# Antibody Fv variants against molybdopterin synthase subunit MoaD

The target was molybdopterin synthase subunit MoaD.

Target sequence: MTKIHIPTPLRQYTGKQADVQVKGGTVGDALSDLTVKHPDLRRHLYTEEGKLRSFVNVYLNDDDVRYLQKEATAIKDGDSISIVPSIAGGGN

Starting design, numbered sequentially along its heavy (H:) and light (L:) chains: VH: QVQLVQSGAEVKKPGASVKVSCKASGYTSTNNDIHWVRQAPGQGLEWMGYIGFRRGETSYHQNFKDRVTMTRDTSISTAYMELSRLRSDDTAVYYCARFQIPPRTDQYIVIWGQGTTVTVSS VL: DIVMSQSPSSLSASVGDRVTITCKSSQSLYSPSFGINLLAWYQQKPGKSPKLLIYWASKRASGVPDRFSGSGSGTDFTLTISSLQPEDFATYYCQQEYEGITFGQGTKLEIK

In silico complex, binder last:
Amino acid sequence: MTKIHIPTPLRQYTGKQADVQVKGGTVGDALSDLTVKHPDLRRHLYTEEGKLRSFVNVYLNDDDVRYLQKEATAIKDGDSISIVPSIAGGGN
Amino acid sequence: QVQLVQSGAEVKKPGASVKVSCKASGYTSTNNDIHWVRQAPGQGLEWMGYIGFRRGETSYHQNFKDRVTMTRDTSISTAYMELSRLRSDDTAVYYCARFQIPPRTDQYIVIWGQGTTVTVSS
Amino acid sequence: DIVMSQSPSSLSASVGDRVTITCKSSQSLYSPSFGINLLAWYQQKPGKSPKLLIYWASKRASGVPDRFSGSGSGTDFTLTISSLQPEDFATYYCQQEYEGITFGQGTKLEIK
């Protein structure tokens, strides 16, 4: 099991939970599982085309996944994923 | 606690180049961008661009794009900003800065270097 | 570039006064992804680096006194100092982080 840390502005969509337990083999799988569990969150993370929004940064533990394999980055039990706002327009 | 420590003041002639260093002390995060902002005497803050510390990717403001080069040396946790073809109106204090939201904290943190005075005079 | 216009350019006030400084952006700074405005306020004293006061338009940075507050949304933002103290003599800047980084031209606050 992996947990996703939810930034304060989005906790209204996760029942005010700061951390959500998720399943999946990759960061992308974990984020998908999060939005299955909390459907109202999907429109804040993904475009209608299913792409992760450019204003959304994702960390695997302390590493920004854009410097890894992005959503394809593998995860393991005990990992922590963090969703954070992008700074200066993000990696558009 | 991260601190940004910059190199000392420089006096240059028009046409020369200056290279300012910015060292992250304390502990190092491998994913933090370093931004450069300058301030001419009596003037406001002017963003020059940034360098991504891990891969060395840069984004320069249009006003500096043809004269600025940003680099880094990850082995000593140091970023550099070099401005070429200096003019008298490049006289300013040059700051490095980090704008970051650390994972799991929900906090926006801004860290500024102490500034480096560059004087360009004939 | 997103242009940031501050008003006024300077003002004088007395200790204890309520002070407001406004900042207007050339386009909206609202991020629907997080429901936040990507606008920050800084204080800068002579010879010193800027200090973060407010981020996301209205959230006070750690260690910043309660008398500082930020408000606004979209293109129009306000920094308020509810009871001016002698140590608040400084220049204040707004900053956008929506697309690149741009600063307002600054507002110099002088204490009578």

All structures and binding changes described here were predicted by a computational model, and none was observed experimentally.

## H:I101V/H:P103N

In CDR-H3, H:I101 lay against target V84, P85 and I87, and H:P103 against target Y59. Replacing them with valine and asparagine was computed to be strongly unfavorable relative to the starting design. The variant could not be placed reliably on the target, so no contacts were available to explain the loss.

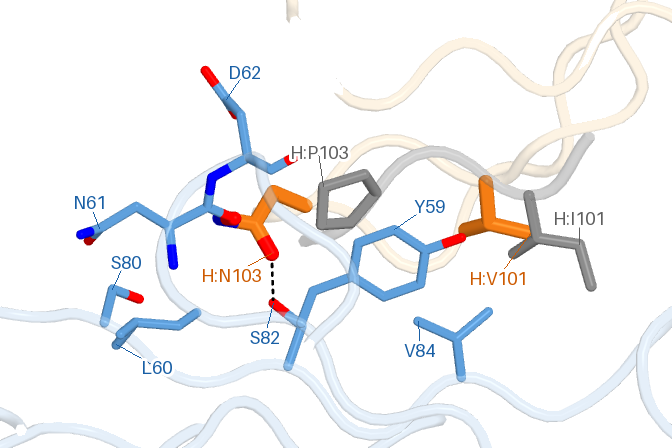
H:I101V/H:P103N near target Y59, D62 and V84, with old side chains gray, new ones orange and target residues blue. Each close-up shows one of several predicted models, with close polar atoms joined by dashes; some don't hold up in repeat predictions, and the text doesn't count them.

## H:P103L/L:E99K

Leucine replaced H:P103 beside target Y59, and lysine replaced L:E99, a CDR-L3 residue with no consistent target contact. The pair was computed to be favorable, and both changes were carried forward. H:L103 reached target D62 as well as Y59, while L:K99 grazed target A88 and G89. H:N31 and H:R54 gained hydrogen bonds to target D62. Leucine may have filled this surface better than proline, although neither change was tested alone.

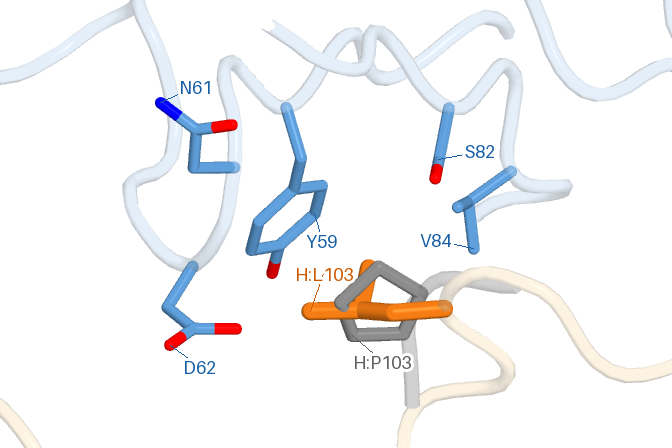
H:P103L near target Y59, N61 and D62.

## L:E97Q

L:E97, which rested on target I87 and shared a backbone hydrogen bond with target A88, became glutamine. Against the best design so far, this was computed to be strongly unfavorable. Both local contacts survived, but H:N31 and H:R54 lost their hydrogen bonds to target D62. Because glutamine is similar in size but neutral, the charge probably mattered, though the local contacts did not show why.

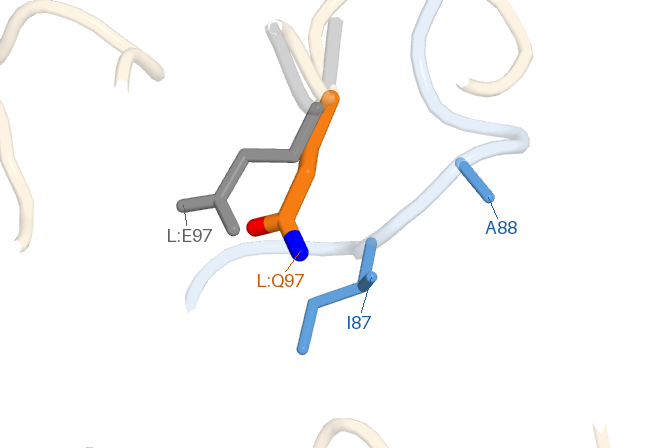
L:E97Q beside target I87 and A88.

## L:E97R/L:K99E

This variant put arginine at L:E97, next to target I87 and A88, and returned L:K99, near target A88 and G89, to glutamate. The computed effect was highly unfavorable. L:R97 kept the I87 contact without the backbone bond to A88, and L:E99 found no lasting partner. Reversing both charges may have disturbed the pairing of CDR-L3 with the target's tail.

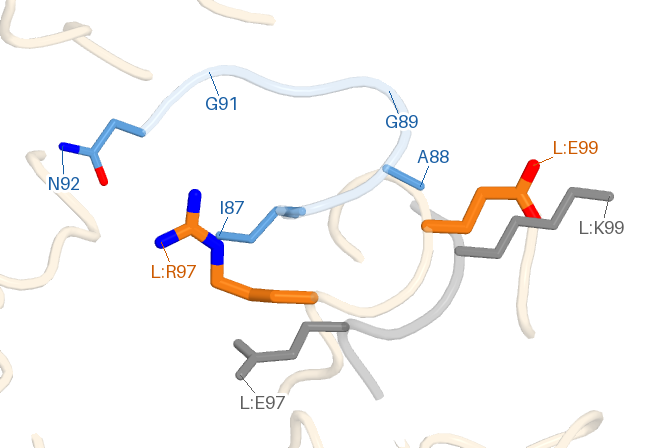
L:E97R/L:K99E with target I87, A88, G89, G91 and N92.

## L:W56Y/L:G100N

L:W56 covered target P9, and L:G100 formed a backbone hydrogen bond with target A88. Changing them to tyrosine and asparagine was computed to be markedly unfavorable. L:Y56 only brushed target P9 and P85, and L:N100 bonded to the backbone of target G89 instead. Either the smaller ring or the loss of glycine's backbone freedom could have been responsible.

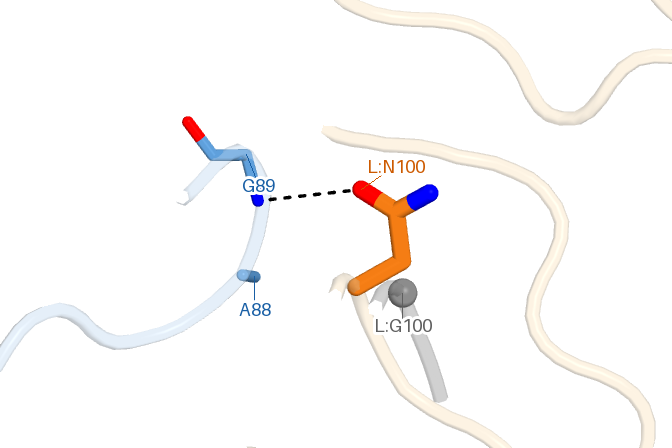
L:G100N beside target A88 and G89.

## H:N31T/L:Y98L

Threonine replaced H:N31, a hydrogen-bond partner of target D62, and leucine replaced L:Y98 against target F55. The combination was computed to be strongly unfavorable. H:T31 disengaged from the target, whereas L:L98 retained F55 and added a backbone bond to target G89. The cost plausibly came from weaker bonding around D62, the missing aromatic ring, or both.

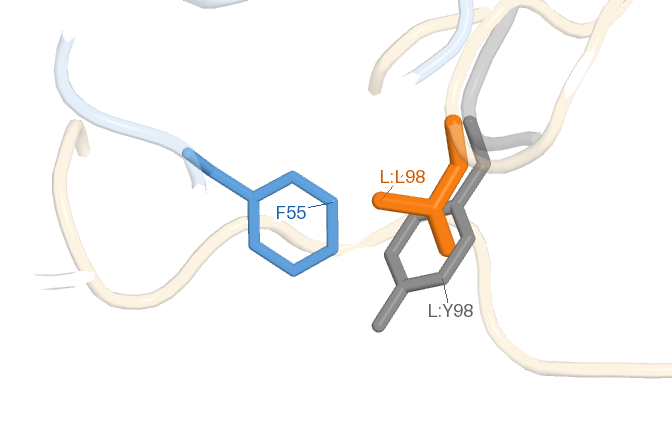
L:Y98L beside target F55.

## H:R54H/H:E57I

In CDR-H2, H:R54 formed a salt bridge with target D63 and bonded to the backbone of target D62, while H:E57 lightly touched target Y67. Histidine and isoleucine at these positions were computed to be very unfavorable. Both settled against Y67, and the arginine's bonds disappeared. The added nonpolar contact apparently did not make up for a positive charge beside the acidic loop.

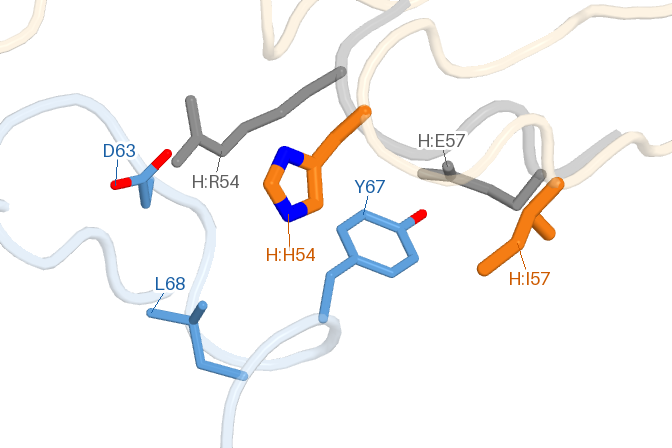
H:R54H/H:E57I near target D63, Y67 and L68, with the earlier binder superimposed on the new pose.

## H:D106T/L:E97S

H:D106, salt-bridged to target R11, became threonine, and L:E97, beside target I87 and A88, became serine. This was computed to be unfavorable by a wide margin. No reliable bound arrangement emerged, leaving the structural cause unknown, although the result agreed with the earlier sensitivity of L:E97.

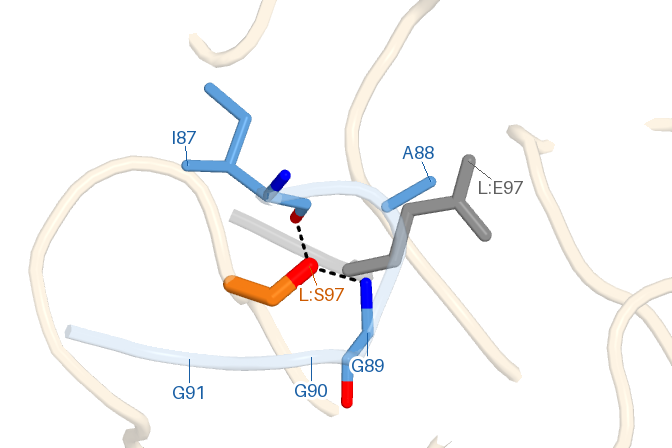
L:E97S with target residues I87 through G91.

## H:R104S/L:I36L

H:R104 made a salt bridge with target D62 and a hydrogen bond to the backbone of target N61, while L:I36 contacted target P9. Their replacement by serine and leucine was computed to be strongly unfavorable. L:L36 preserved the P9 contact, but H:S104 lost both bonds and merely skimmed target H5. Removal of the long, charged side chain seemed the likelier cause, but it was not isolated.

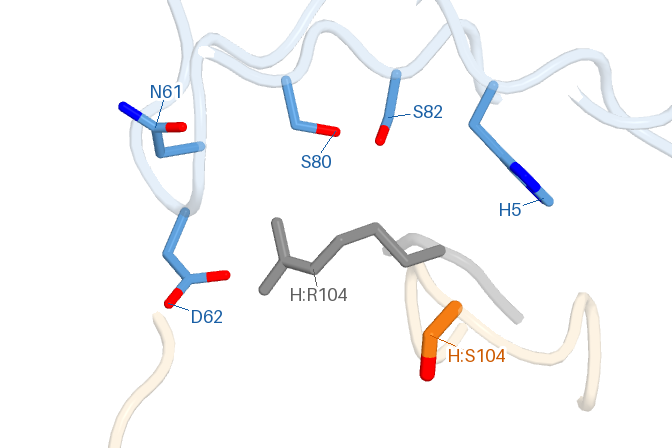
H:R104S near target H5, N61 and D62.

## H:R54N/H:R55V

Asparagine replaced H:R54 at target D62 and D63, and valine replaced H:R55 against target Y67. The computed outcome was unfavorable. H:N54 had no stable partner, while H:V55 stayed on Y67 and H:E57 gained a hydrogen bond to it. The missing salt bridge to D63 again offered a plausible explanation.

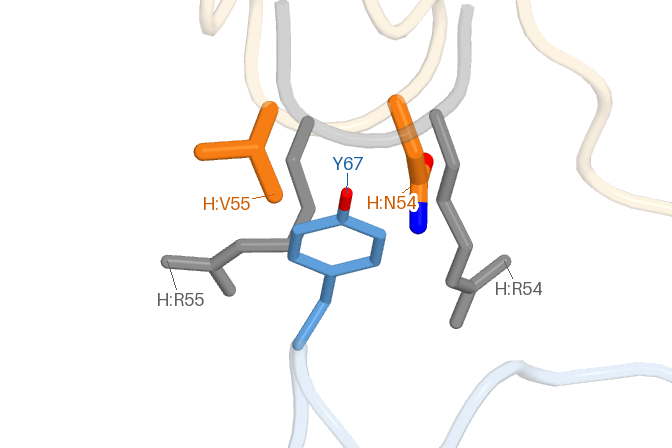
H:R54N/H:R55V near target Y67, with the earlier binder overlaid on the new pose.

## H:Y50W/H:D106L

H:Y50, in marginal contact with target A88, became tryptophan, and H:D106, the partner of target R11, became leucine. Together they were computed to be highly unfavorable. H:W50 made no persistent contact, and H:L106 only grazed target H5. The variant appeared to give up a salt bridge for little in return, though the bulkier ring may also have contributed.

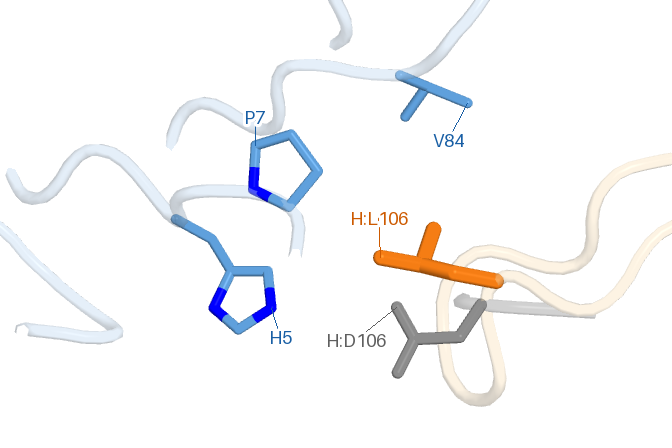
H:D106L near target H5, P7 and V84, with the earlier binder superimposed on the new pose.

## H:D106W

The aspartate that paired with target R11 was next changed on its own, to tryptophan. This was computed to be roughly neutral and was not retained. H:W106 lost the salt bridge but spread across target P7, T8, P9 and P85. Aromatic rings stack well on prolines, which may have offset the lost charge pair.

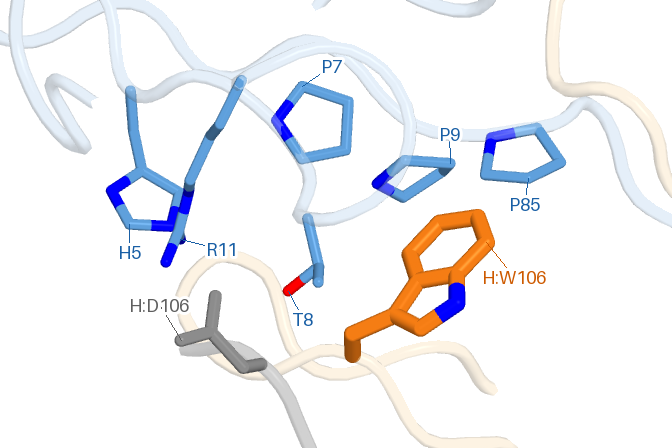
H:D106W among target P7, T8, P9, R11 and P85.

## L:S31D

In CDR-L1, aspartate replaced L:S31, which had only just reached target F55. The change was computed to be favorable and became part of the best design so far. L:D31 sat more fully against F55, H:E57 bonded to target Y67, and H:I101 regained target P85 and I87, although some bonds to target D62 were lost. Aspartate formed no salt bridge with the target, so it may have helped by adjusting how the loop was seated.

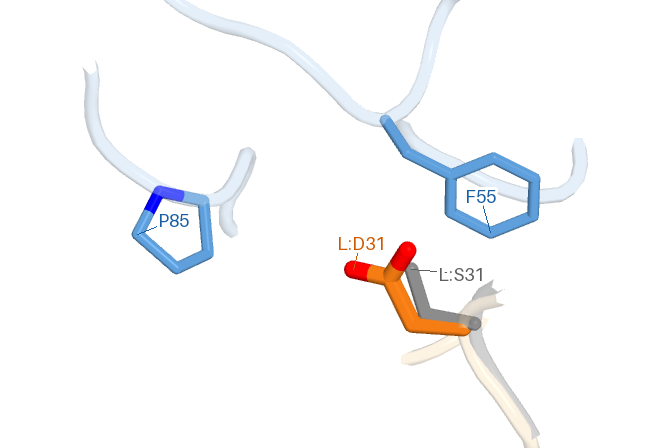
L:S31D near target F55 and P85.

## L:D31N

The new L:D31, lying against target F55, was exchanged for asparagine. This substitution was computed to be unfavorable, and aspartate stayed. L:N31 still contacted F55, but the bond from H:E57 to target Y67 was lost. Aspartate's advantage over both serine and the similarly shaped asparagine suggested a role for its charge, which the direct contacts did not explain.

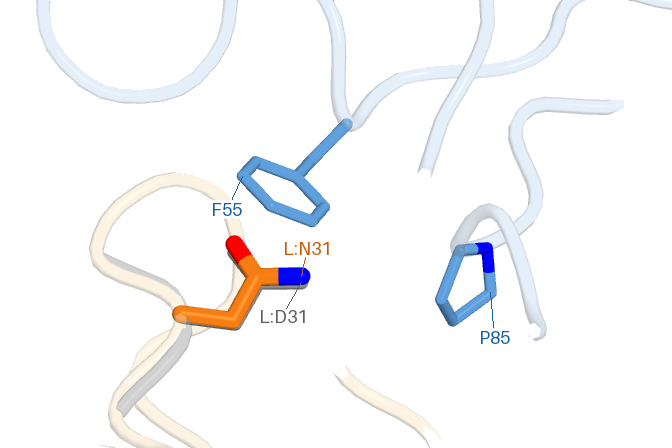
L:D31N near target F55 and P85.

## H:S29M

H:S29 in CDR-H1, then hydrogen-bonded to the backbone of target D62, became methionine. Predicted binding was essentially unchanged, and serine was kept. H:M29 did not engage the target, suggesting that the serine's bond had contributed little.

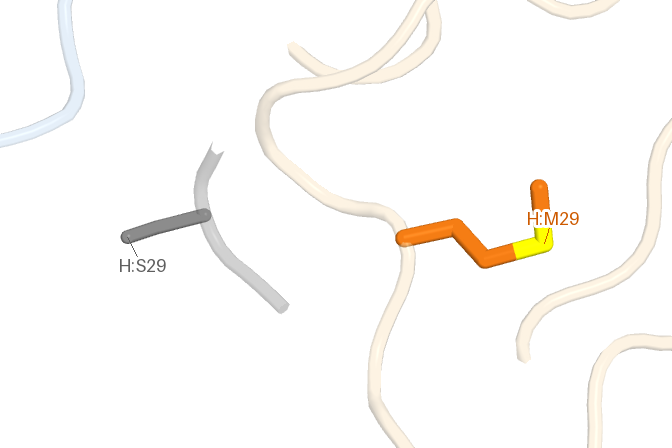
H:S29M, with the earlier binder overlaid on the new pose and no target residue near enough to show.

## H:G52I/H:R55Y

H:G52 lay at the fringe of target Y67, and H:R55 leaned on the same ring. Introducing isoleucine and tyrosine was computed to be favorable, and both entered the best design so far. H:I52 brushed target R66 and Y67, while H:Y55 contacted target D64 and Y67 and bonded to the D64 backbone. H:R54 also recovered its bond to target D62. Broader coverage of this loop probably helped, but the two contributions could not be separated.

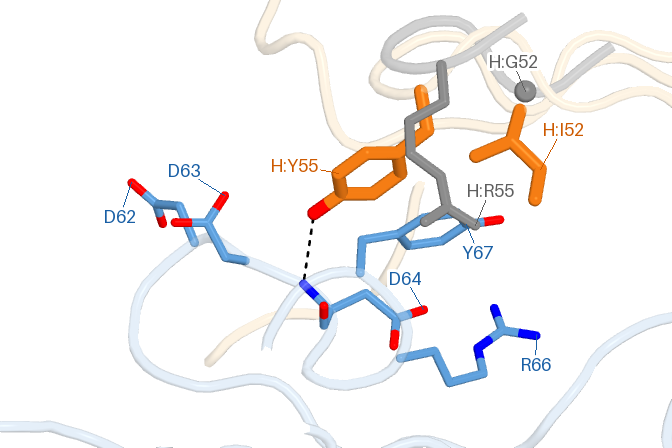
H:G52I/H:R55Y near target D64, R66 and Y67, with the earlier binder superimposed on the new pose.

## H:Q107E

Glutamate replaced H:Q107, a CDR-H3 residue with no regular target partner. The change was computed to be about neutral and was not adopted. H:E107 likewise stayed clear of the target, which probably explained why the charge was tolerated, despite the loss of some light-chain contacts.

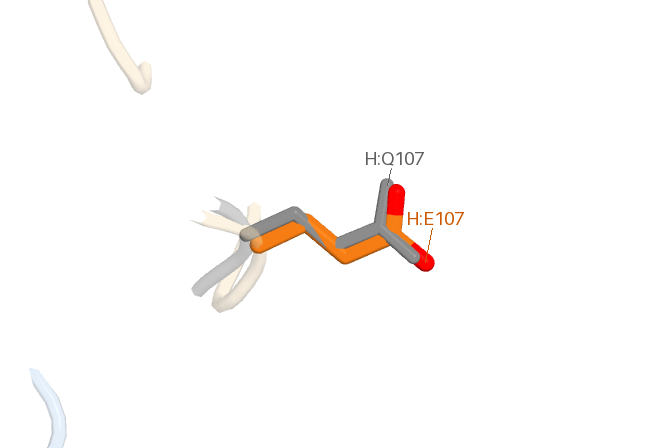
H:Q107E, with no target residue near enough to show.

## H:D106G/L:E97Q

Glycine replaced H:D106, which bonded to target T8 and R11, and glutamine replaced L:E97 at target I87 and A88. The variant was computed to be strongly unfavorable. H:G106 kept only a faint contact with T8, and L:Q97 touched A88 without the backbone bond. Since L:E97Q alone had been very costly in an earlier design, the glycine's share of the loss remained uncertain.

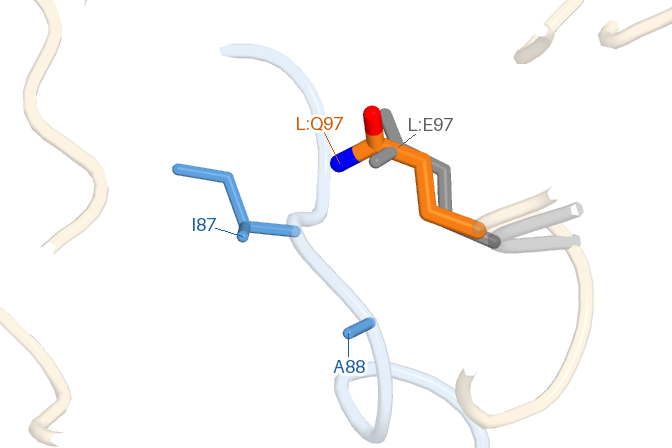
L:E97Q beside target I87 and A88.

## Final design and predicted preferences of MoaD

The best design overall carried H:G52I/H:R55Y/H:P103L/L:S31D/L:E99K. It was computed to be much more favorable than the start, and its interface was modelled with confidence.

Final sequence: VH: QVQLVQSGAEVKKPGASVKVSCKASGYTSTNNDIHWVRQAPGQGLEWMGYIIFRYGETSYHQNFKDRVTMTRDTSISTAYMELSRLRSDDTAVYYCARFQIPLRTDQYIVIWGQGTTVTVSS VL: DIVMSQSPSSLSASVGDRVTITCKSSQSLYDPSFGINLLAWYQQKPGKSPKLLIYWASKRASGVPDRFSGSGSGTDFTLTISSLQPEDFATYYCQQEYKGITFGQGTKLEIK

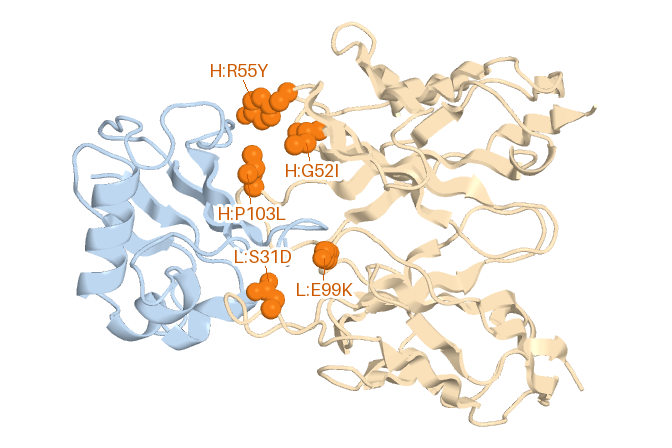
The whole final complex, with the target pale blue, the binder pale orange and side chains that differ from the start as orange spheres.

At the target's acidic loop, the predictions favored long, positively charged side chains, with H:R104 facing target D62 and H:R54 facing target D63. Around them, the favored variants placed nonpolar or aromatic residues: H:L103 on target Y59, and H:Y55 with H:I52 near target Y67. This evidence came from paired changes.

The target's hydrophobic face was covered mainly by the light chain. L:F34, which was never varied, sat among target P7, L10, F55, V56 and I83 to P85, flanked by the rings of L:W56 on target P9 and L:Y98 on target F55. Along the target's tail, L:E97 and L:G100 made backbone bonds to A88. Single changes favored acidic residues at L:D31 and L:E97 over their amides, even though neither formed a salt bridge with the target. At H:106, an aspartate paired with target R11 and a tryptophan on the nearby prolines fared about equally.

The predictions argued against neutralizing L:D31 or L:E97. With less certainty about the individual changes, they also disfavored replacing H:R54, H:R104 or L:G100, or shrinking L:W56 or L:Y98.